Engineer: A lysine on one of the target's loops faces a row of acidic side chains on our helical minibinder. The target is the small chain of bacterial carbamoyl phosphate synthase.

Target sequence: MKAILMLEDGKSFAGEGLGVEGEKIGELILNTAVVGYQEMMTDPANGGKILILTYPLIGNYGVAPKFNESKNVWLAGLAIKEKTRIFSNWQAKSSFDDFIKEQNLVTISEVDTRTLAVHLRQKGEILGIISTKNFEVKELLAKINDFKKKPAESLLPKISVSKPLHRGKEKAKYKIAVLDLGITNSIIRQLETLGCAITLLPYNTPSQEILRTKPKGLIISNGPEEDAGLKEVVNNIKPLINKLPILGISTGHQILAQALGAKITKLKLGHRGVNYPIHNPATYKGEITVQNHAYVVDTDSLNKIKEIKITGYNLNDRTVEEIESKKLKIIGTQYYPASPGFNEASDVFKRYIKMLGRSK

Starting binder: MKTIEELEKEFDELDEQEEEIEDKIYDLGRKAWATGEFEKYEKPIQELQKKKDVVDEKLDAVVEELEERKEREKQ

In silico complex, binder last:
């Protein structure tokens, strides 16, 4: 099946269509990770995007339900160099091809992803269209331009839970409310490993309804950036500042910072992958982190907020990666707190749990 | 045996001590990050971290005792 990827600046890439016929428009995002393609594809934070996986061979680990970070792939489309026909992962349950068909995902393969990556590093994260139906440059560019004129539809109503969802044991030591912006299963598993009971709440749950769940703490999850529903989330979080401990993760970190009065700014090319070094001034330690974001909290705006300590920076570009306030009982991480191993939780969650235990 | 009120007072005193140490570590870490003089600030930060670890251990013990007593009161 013939396919084309057309970028809004007129550059195009020919390839082979996989899975389903279709035509999809979205902002292009790059991920260079050599493993974890299923996790990246099922991260709801990538909703509406065209994901480019730049490693030469995709699908070599197969597909298994345990690697899903959510129930769905919310991507607009997928671009890859080459897929494997035979997978070697003993935990795999199906082929990559079966997965993209089940998810109804418009996919282009045989793309020169190296050239595409170089191009996007120069241009930034720009719009593109994948089509298996239309190969006319003028028509494809017109569709991109028409897409730019329309307001983006919010994805949060579809991504978030529609009603409260409880996880964990009734007698758990800590009951945590989670504002679901597109939470990954990895975050849920780490909280369960620490023995927490969790109430997943719709993204737009008002502050009083959050408090009615009688939580010991609140977590604001990862999720899509630039979503029209996020302004309501910021407004719902503001009254909760200093009422209970709050942990914000990735987009949730940005929401928390905005509720405190900080500003966010867009990066030219997002931090997306598994090899992002950070520096923690309090520990003098470097750490390699998993990241998936295009926005950062503006350093100057944070420095105006006296209660906030910046406790982590990206080592390469010096952008904010972590904030804390003992007084306000907050932790925010721009990176995803990754489990260090089987049945283990990130130090971020351990520090948050300690904060819960010390909270009156 | 200490009362709940005595344990809560001890918590507040230790918590304040920890905050003071954390603020000092933060100020030094900020200077190191801003100037690039990491070796200059490394030992002072390490010494403060050792002091913080002692206070932190005492806080953990107080919190554990408070949680045990509050749990017994619910039963």
């Amino acid at each position: 099946m013939k396919a084309i990827l057309m970028l809004e600046d007129g550059k195009s890439f020919a390839g082979e269509g996989l899975g389903v016929e279709g035509e999809k428009i979205g902002e292009l995002i790059l991920n260079t990770a050599v493993v974890g393609y299923q996790e990246m594809m099922t991260d709801p934070a990538n909703g509406g995007k065209i994901l480019i996986l730049t490693y030469p061979l995709i699908g070599n680990y197969g597909v298994a339900p345990k690697f899903n970070e959510s129930k769905n792939v919310w991507l607009a489309g997928l671009a890859i160099k080459e897929k494997t026909r035979i997978f070697s992962n003993w935990q795999a349950k199906s082929s990559f091809d079966d997965f993209i068909k089940e998810q109804n995902l418009v996919t282009i393969s045989e793309v020169d992803t190296r050239t595409l990556a170089v191009h996007l590093r120069q241009k930034g994260e720009i719009l593109g269209i994948i089509s298996t139906k239309n190969f006319e440059v003028k028509e494809l560019l017109a569709k991109i331009n028409d897409f730019k004129k329309k307001p983006a539809e919010s994805l949060l109503p579809k991504i978030s839970v529609s009603k409260p969802l409880h996880r964990g044991k009734e007698k758990a030591k800590y009951k945590i409310a989670v504002l679901d912006l597109g939470i990954t299963n990895s975050i849920i598993r780490q909280l369960e490993t620490l023995g927490c009971a969790i109430t997943l709440l719709p993204y737009n749950t008002p502050s009083q309804e959050i408090l009615r769940t009688k939580p010991k703490g609140l977590i604001i999850s990862n999720g899509p950036e630039e979503d029209a529903g996020l302004k309501e989330v910021v407004n719902n979080i503001k009254p909760l500042i200093n009422k209970l401990p709050i942990l914000g993760i990735s987009t949730g970190h940005q929401i928390l910072a905005q509720a405190l009065g900080a500003k966010i700014t867009k990066l030219k090319l997002g931090h997306r992958g598994v090899n992002y070094p950070i520096h923690n001034p309090a520990t003098y330690k470097g750490e390699i982190t998993v990241q998936n974001h295009a926005y950062v909290v503006d350093t100057d705006s944070l420095n105006k907020i006296k209660e906030i300590k910046i406790t982590g920076y990206n080592l390469n570009d010096r952008t904010v990666e972590e904030i804390e306030s003992k007084k306000l009982k907050i932790i925010g991480t721009q990176y995803y707190p990754a489990s260090p191993g089987f049945n283990e939780a990130s130090d971020v969650f351990k520090r948050y749990i300690k904060m819960l235990g010390r909270s009156k | 045996m200490k009362t709940i009120e005595e344990l809560e007072k001890e918590f507040d005193e230790l918590d304040e001590q920890e905050e003071e140490i954390e603020d000092k570590i933060y100020d030094l870490g900020r200077k190191a990050w801003a100037t690039g003089e990491f070796e200059k600030y490394e030992k002072p930060i390490q010494e403060l971290q050792k002091k913080k670890d002692v206070v932190d251990e005492k806080l953990d013990a107080v919190v554990e005792e408070l949680e045990e007593r509050k749990e017994r009161e619910k039963q």

How does the binder sit?

Analyst: That lysine is the target's Lys326, and it forms salt bridges with the binder's Asp15, Glu18 and Glu22 on the first helix. Other binder acids pair with target Lys309, Lys354 and Arg358, while binder Trp33 and Phe38 meet a more aromatic patch. All structures and binding outcomes here are computed, with no experiment behind them.

Engineer: Would I regret ordering a mutant with E42K?

Analyst: Not really; predicted binding is about unchanged. Glu42, on the binder's second helix, packs against target Tyr284, and lysine does likewise. The contact probably depends more on the side chain's carbon stem than on its charge. We keep the starting sequence as the working design.

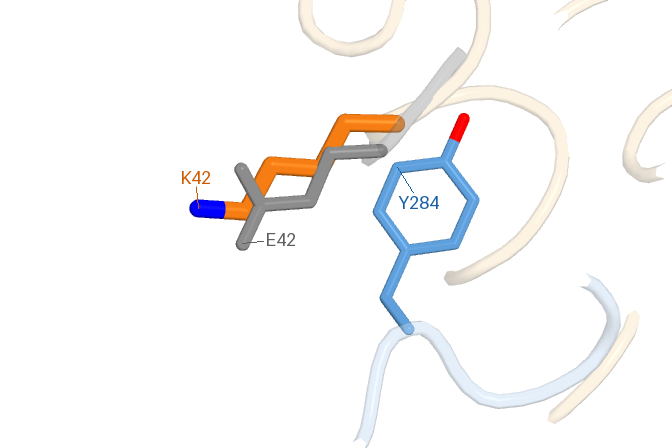
E42K beside target Tyr284, with the old side chain gray, the new one orange and target residues blue. These views use one predicted model apiece and draw its polar contacts as dashes; the text follows the consensus of the predictions, so the two can differ.

Engineer: Is A34V bad news for binding?

Analyst: No, the prediction improves. Ala34, on the binder's first helix, only grazes target Arg318, and so does valine, so the contacts don't explain the gain. A34V enters the working design.

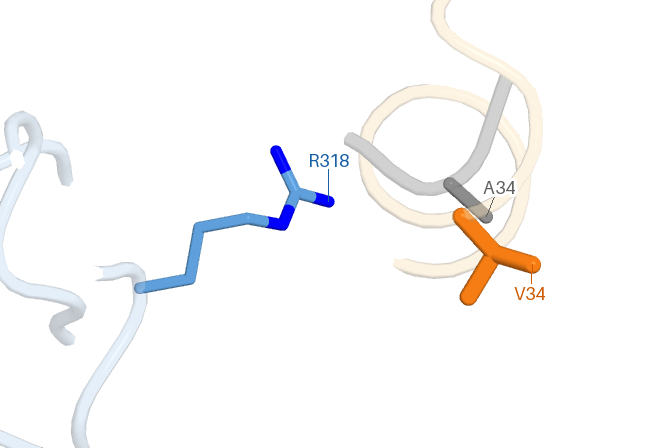
A34V near target Arg318.

Engineer: Is binding preserved, improved or reduced after E67F?

Analyst: Preserved, as modelled. Glu67, late in the binder's second helix, has a salt bridge to target Lys173 and a hydrogen bond to Tyr174. Phenylalanine gives up both and rests against Lys173. Binder Val63 also picks up target Gly357 and Arg358, and binder Asp15 gains a backbone hydrogen bond with Lys326. These may offset the loss, but Glu67 stays.

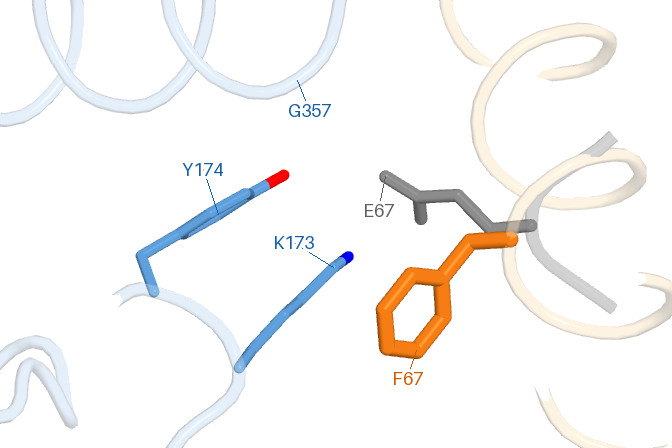
E67F with target Lys173, Tyr174 and Gly357.

Engineer: Would I regret ordering W33F+E42R?

Analyst: Probably; predicted binding is far worse. Binder Trp33, on the first helix, nestles against target His279, Tyr313 and Arg318, with a backbone hydrogen bond to Arg318. Phenylalanine keeps the packing but loses that bond. Arg42 still lies against target Tyr284, and binder Glu67 loses its bond to Tyr174. Since lysine is tolerated at 42, I suspect the smaller ring at 33, but this mutant can't separate the edits. Neither is kept.

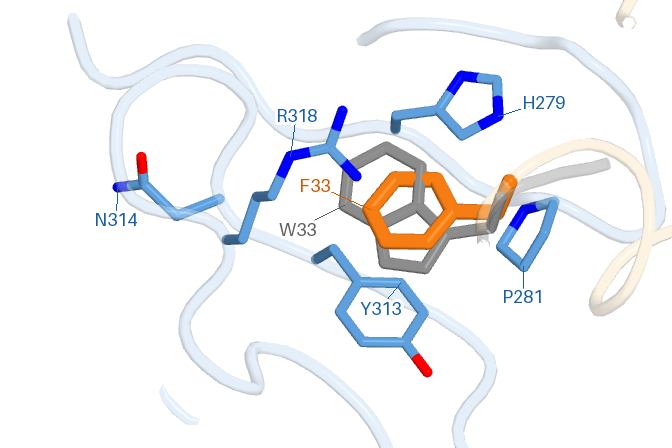
W33F with target His279, Pro281, Tyr313 and Arg318.

Engineer: Does E19K spell bad news?

Analyst: Yes, expected binding falls sharply. Glu19, on the binder's first helix, touches target Lys326, as does the new lysine, and binder Trp33 adds contact with Pro281. No salt bridge disappears, so my inference is electrostatic: a positive charge replaces a negative one beside a lysine-rich loop. Glu19 stays.

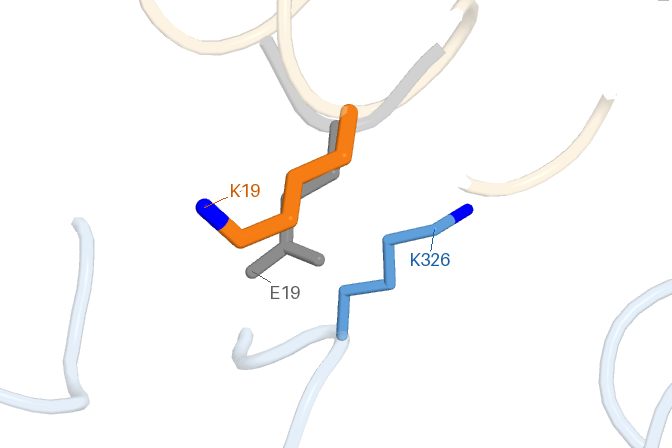
E19K beside target Lys326.

Engineer: Does W33H+Q49N preserve, improve or reduce binding?

Analyst: It reduces predicted binding by a wide margin. Binder His33 hydrogen-bonds to target Arg318 and still touches Tyr313, but loses tryptophan's packing against His279 and Arg318. On the second helix, Asn49 keeps the hydrogen bond Gln49 makes to the backbone of target Ala282. The visible loss is at 33, though the shorter side chain at 49 could matter too. We leave both out.

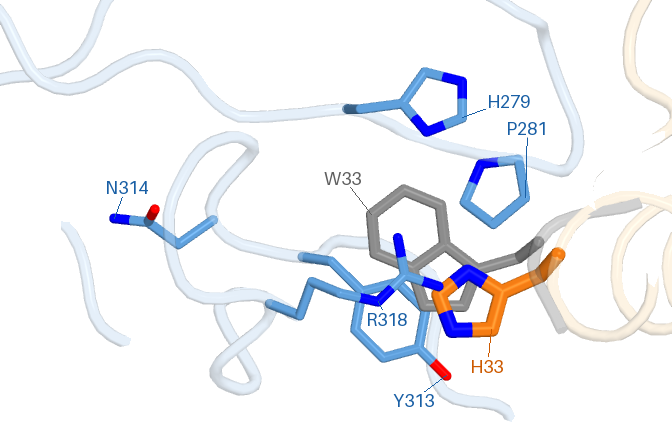
W33H with target His279, Pro281, Tyr313 and Arg318.

Engineer: Is E67M an order I'd regret?

Analyst: Not really; modelled binding stays about level. Methionine lies against target Lys173 and Tyr174, replacing glutamate's polar bonds with nonpolar contact. Together with the phenylalanine mutant, that suggests this salt bridge is dispensable. The working design is unchanged.

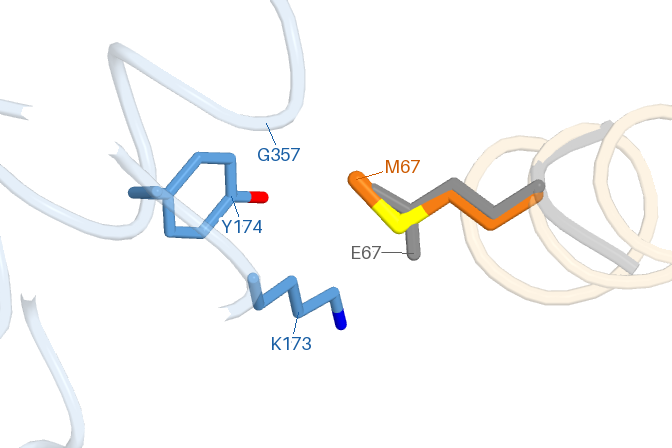
E67M with target Lys173, Tyr174 and Gly357.

Engineer: Is W33H+F38Y bad news for the binder?

Analyst: Yes, the prediction is worse. His33 touches target Pro281 and Tyr313 and hydrogen-bonds to Arg318, but lacks tryptophan's His279 contact, Arg318 packing and backbone bond. Tyr38, early in the second helix, keeps Phe38's packing and backbone hydrogen bond with target Tyr284. Binder Tyr26 also loses its packing on Ile310. Reduced coverage at 33 is a plausible cause, though the edits come together. Neither is adopted.

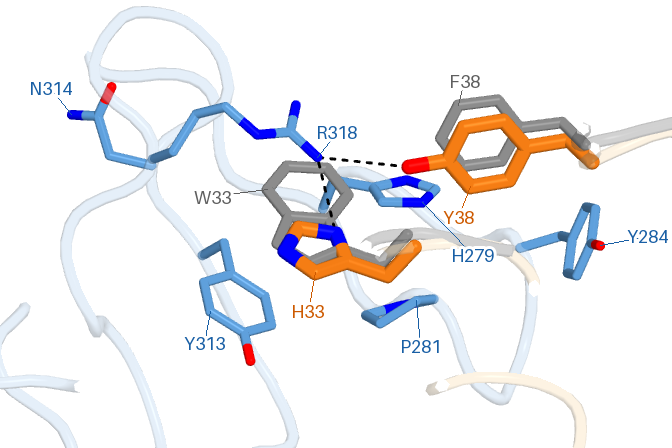
W33H+F38Y with target His279, Pro281, Tyr284, Tyr313 and Arg318.

Engineer: With F38Y alone, is binding preserved, improved or reduced?

Analyst: Preserved, in the prediction. Either ring meets target Tyr284 in the same way, and the added hydroxyl gains no evident partner. Binder Glu67 loses its bond to Tyr174 without apparent cost. That points to His33, alone or combined with Tyr38, as the previous mutant's problem. Phe38 stays.

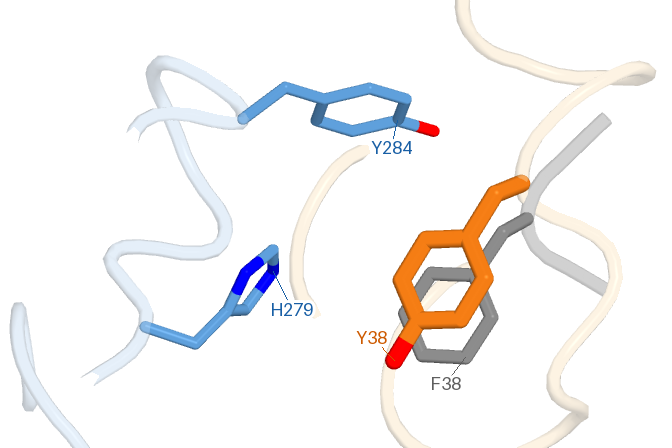
F38Y with target His279 and Tyr284.

Engineer: Would I be sorry to order I25V?

Analyst: Not really; computed binding is much the same. Ile25, on the binder's first helix, leans on target Ala282, and valine still reaches it despite being a carbon smaller. The distant Glu67 bond to Tyr174 drops out again. We keep isoleucine.

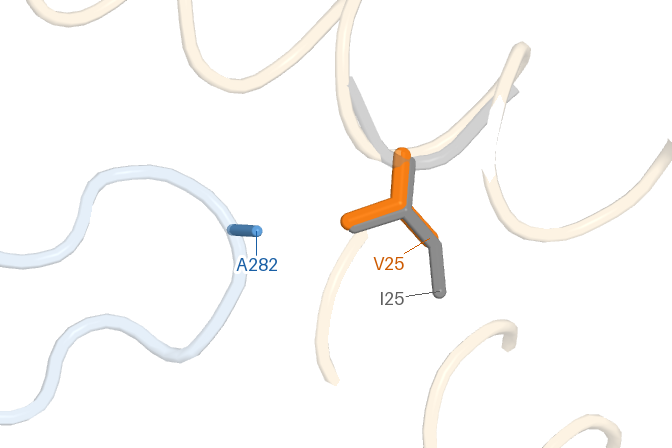
I25V beside target Ala282.

Engineer: Is E22V bad news?

Analyst: Yes, predicted binding is much worse. Binder Glu22 gives up its salt bridge to target Lys326, and valine touches only Lys309. Binder Asp56 loses its bridge to Lys354, while Asp15 gains a backbone bond with Lys326. A short, branched side chain probably offers too little in exchange for the charge pair. Glu22 remains in the working design.

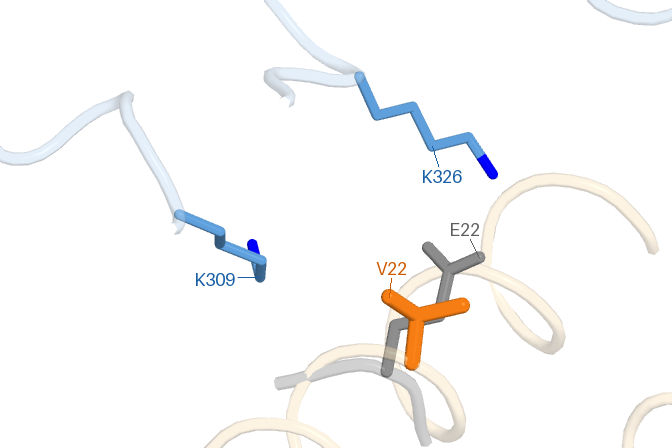
E22V with target Lys309 and Lys326.

Engineer: Is binding preserved, improved or reduced following E22W?

Analyst: Improved, as predicted. The Lys326 bridge goes here too, but tryptophan spreads across target Ala282, Lys309 and Glu324, and hydrogen-bonds to Glu324. Elsewhere, binder Asp15 gains the backbone bond with Lys326 and Val63 reaches Gly357, while the bridges from binder Glu18 to Arg358 and Asp56 to Lys354 disappear.

Valine loses the same bridges at 22 and 56, so those losses alone can't decide the outcome. The likely difference is that a broad ring covers surface valine can't reach. E22W joins A34V in the working design.

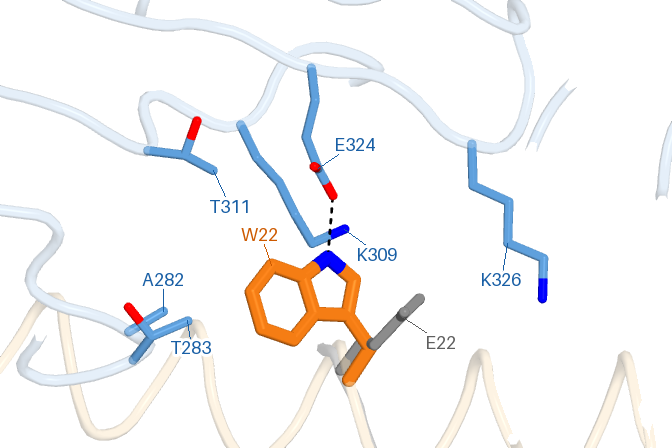
E22W with target Ala282, Lys309, Thr311, Glu324 and Lys326.

Engineer: On that design, would I regret W33H alone?

Analyst: Not really; expected binding is about unchanged. His33 touches target Pro281 and Tyr313 but lets go of His279 and Arg318. Binder Phe38 now reaches His279, while binder Ala32 loses contact with Tyr284. Phe38 may be compensating, or Trp22 may make the interface more forgiving. The earlier histidine mutants lack Trp22 and carry second edits, so histidine can't be called harmful in every setting. Trp33 stays.

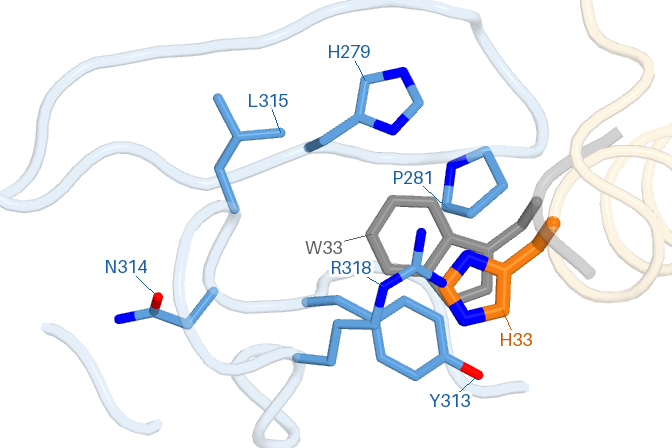
W33H with target His279, Pro281, Tyr313, Leu315 and Arg318.

Engineer: Is Y26H+K52Y bad news for binding?

Analyst: No, it's good news in the prediction. Tyr26, on the binder's first helix, packs against target Lys309 and hydrogen-bonds to the Ile310 backbone. Histidine loses that bond but contacts Ala282, Lys309 and Thr311. On the second helix, Lys52 has no lasting target contact, whereas Tyr52 lies along Lys326 and hydrogen-bonds to it.

Nearby, binder Trp22 shifts from Ala282 to Thr311, Glu19 reaches Lys327, Glu18 regains its Arg358 bridge, and Asp15 loses its bonds with Lys326. Replacing a positive charge with a ring that engages Lys326 makes chemical sense, but neither edit is tested alone, so the credit goes to the pair. Both are kept.

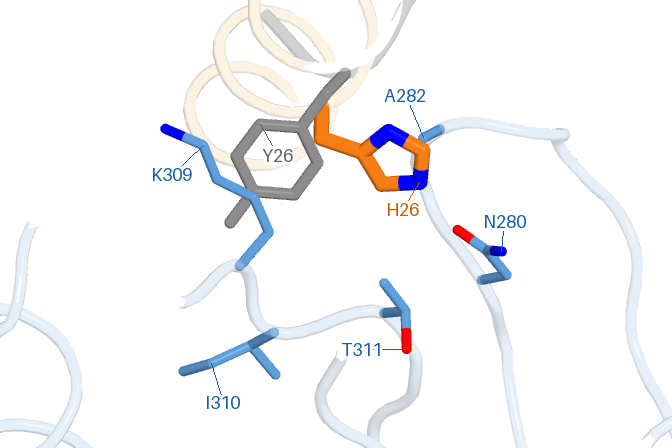
Y26H with target Ala282, Lys309, Ile310 and Thr311.

Engineer: Which design comes out best?

Analyst: The one carrying E22W+Y26H+A34V+K52Y. Its predicted binding is far better than the start's, and its interface is modelled with confidence.

Final binder: MKTIEELEKEFDELDEQEEEIWDKIHDLGRKAWVTGEFEKYEKPIQELQKKYDVVDEKLDAVVEELEERKEREKQ

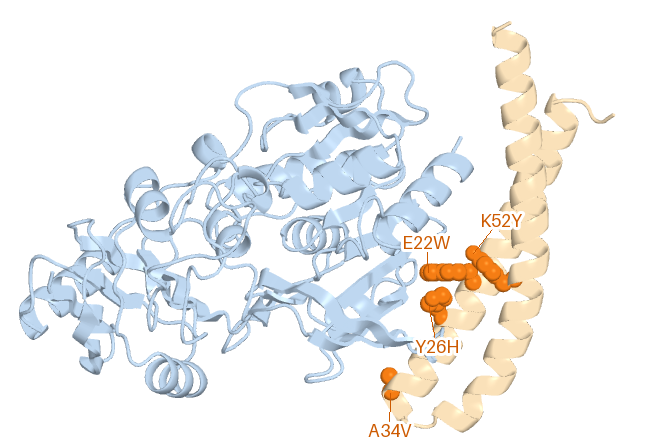
The final complex, with the target pale blue, the binder pale orange and side chains that differ from the start as orange spheres.

Engineer: So what does this target want from a binder?

Analyst: The predictions favor a large aromatic at binder position 22, covering target Lys309, Thr311, Glu324 and Lys326, supported by His26 and Tyr52 as a pair. They also favor valine at 34, for reasons the contacts leave open.

In the modelled interface, binder acids meet the target's positive charges: Glu18 and Glu19 near Lys326, Asp27 at Lys309, and Asp56 and Asp60 at Arg358. Of these, only Glu19 is probed by an edit. At the aromatic patch, tryptophan at 33 is the safest choice against target His279, Tyr313 and Arg318, and either phenylalanine or tyrosine at 38 suits Tyr284. Positions 25, 42 and 67 tolerate the single edits tried.

The predictions argue against lysine at 19 and valine at 22, and for caution about shrinking the ring at 33 alongside other edits.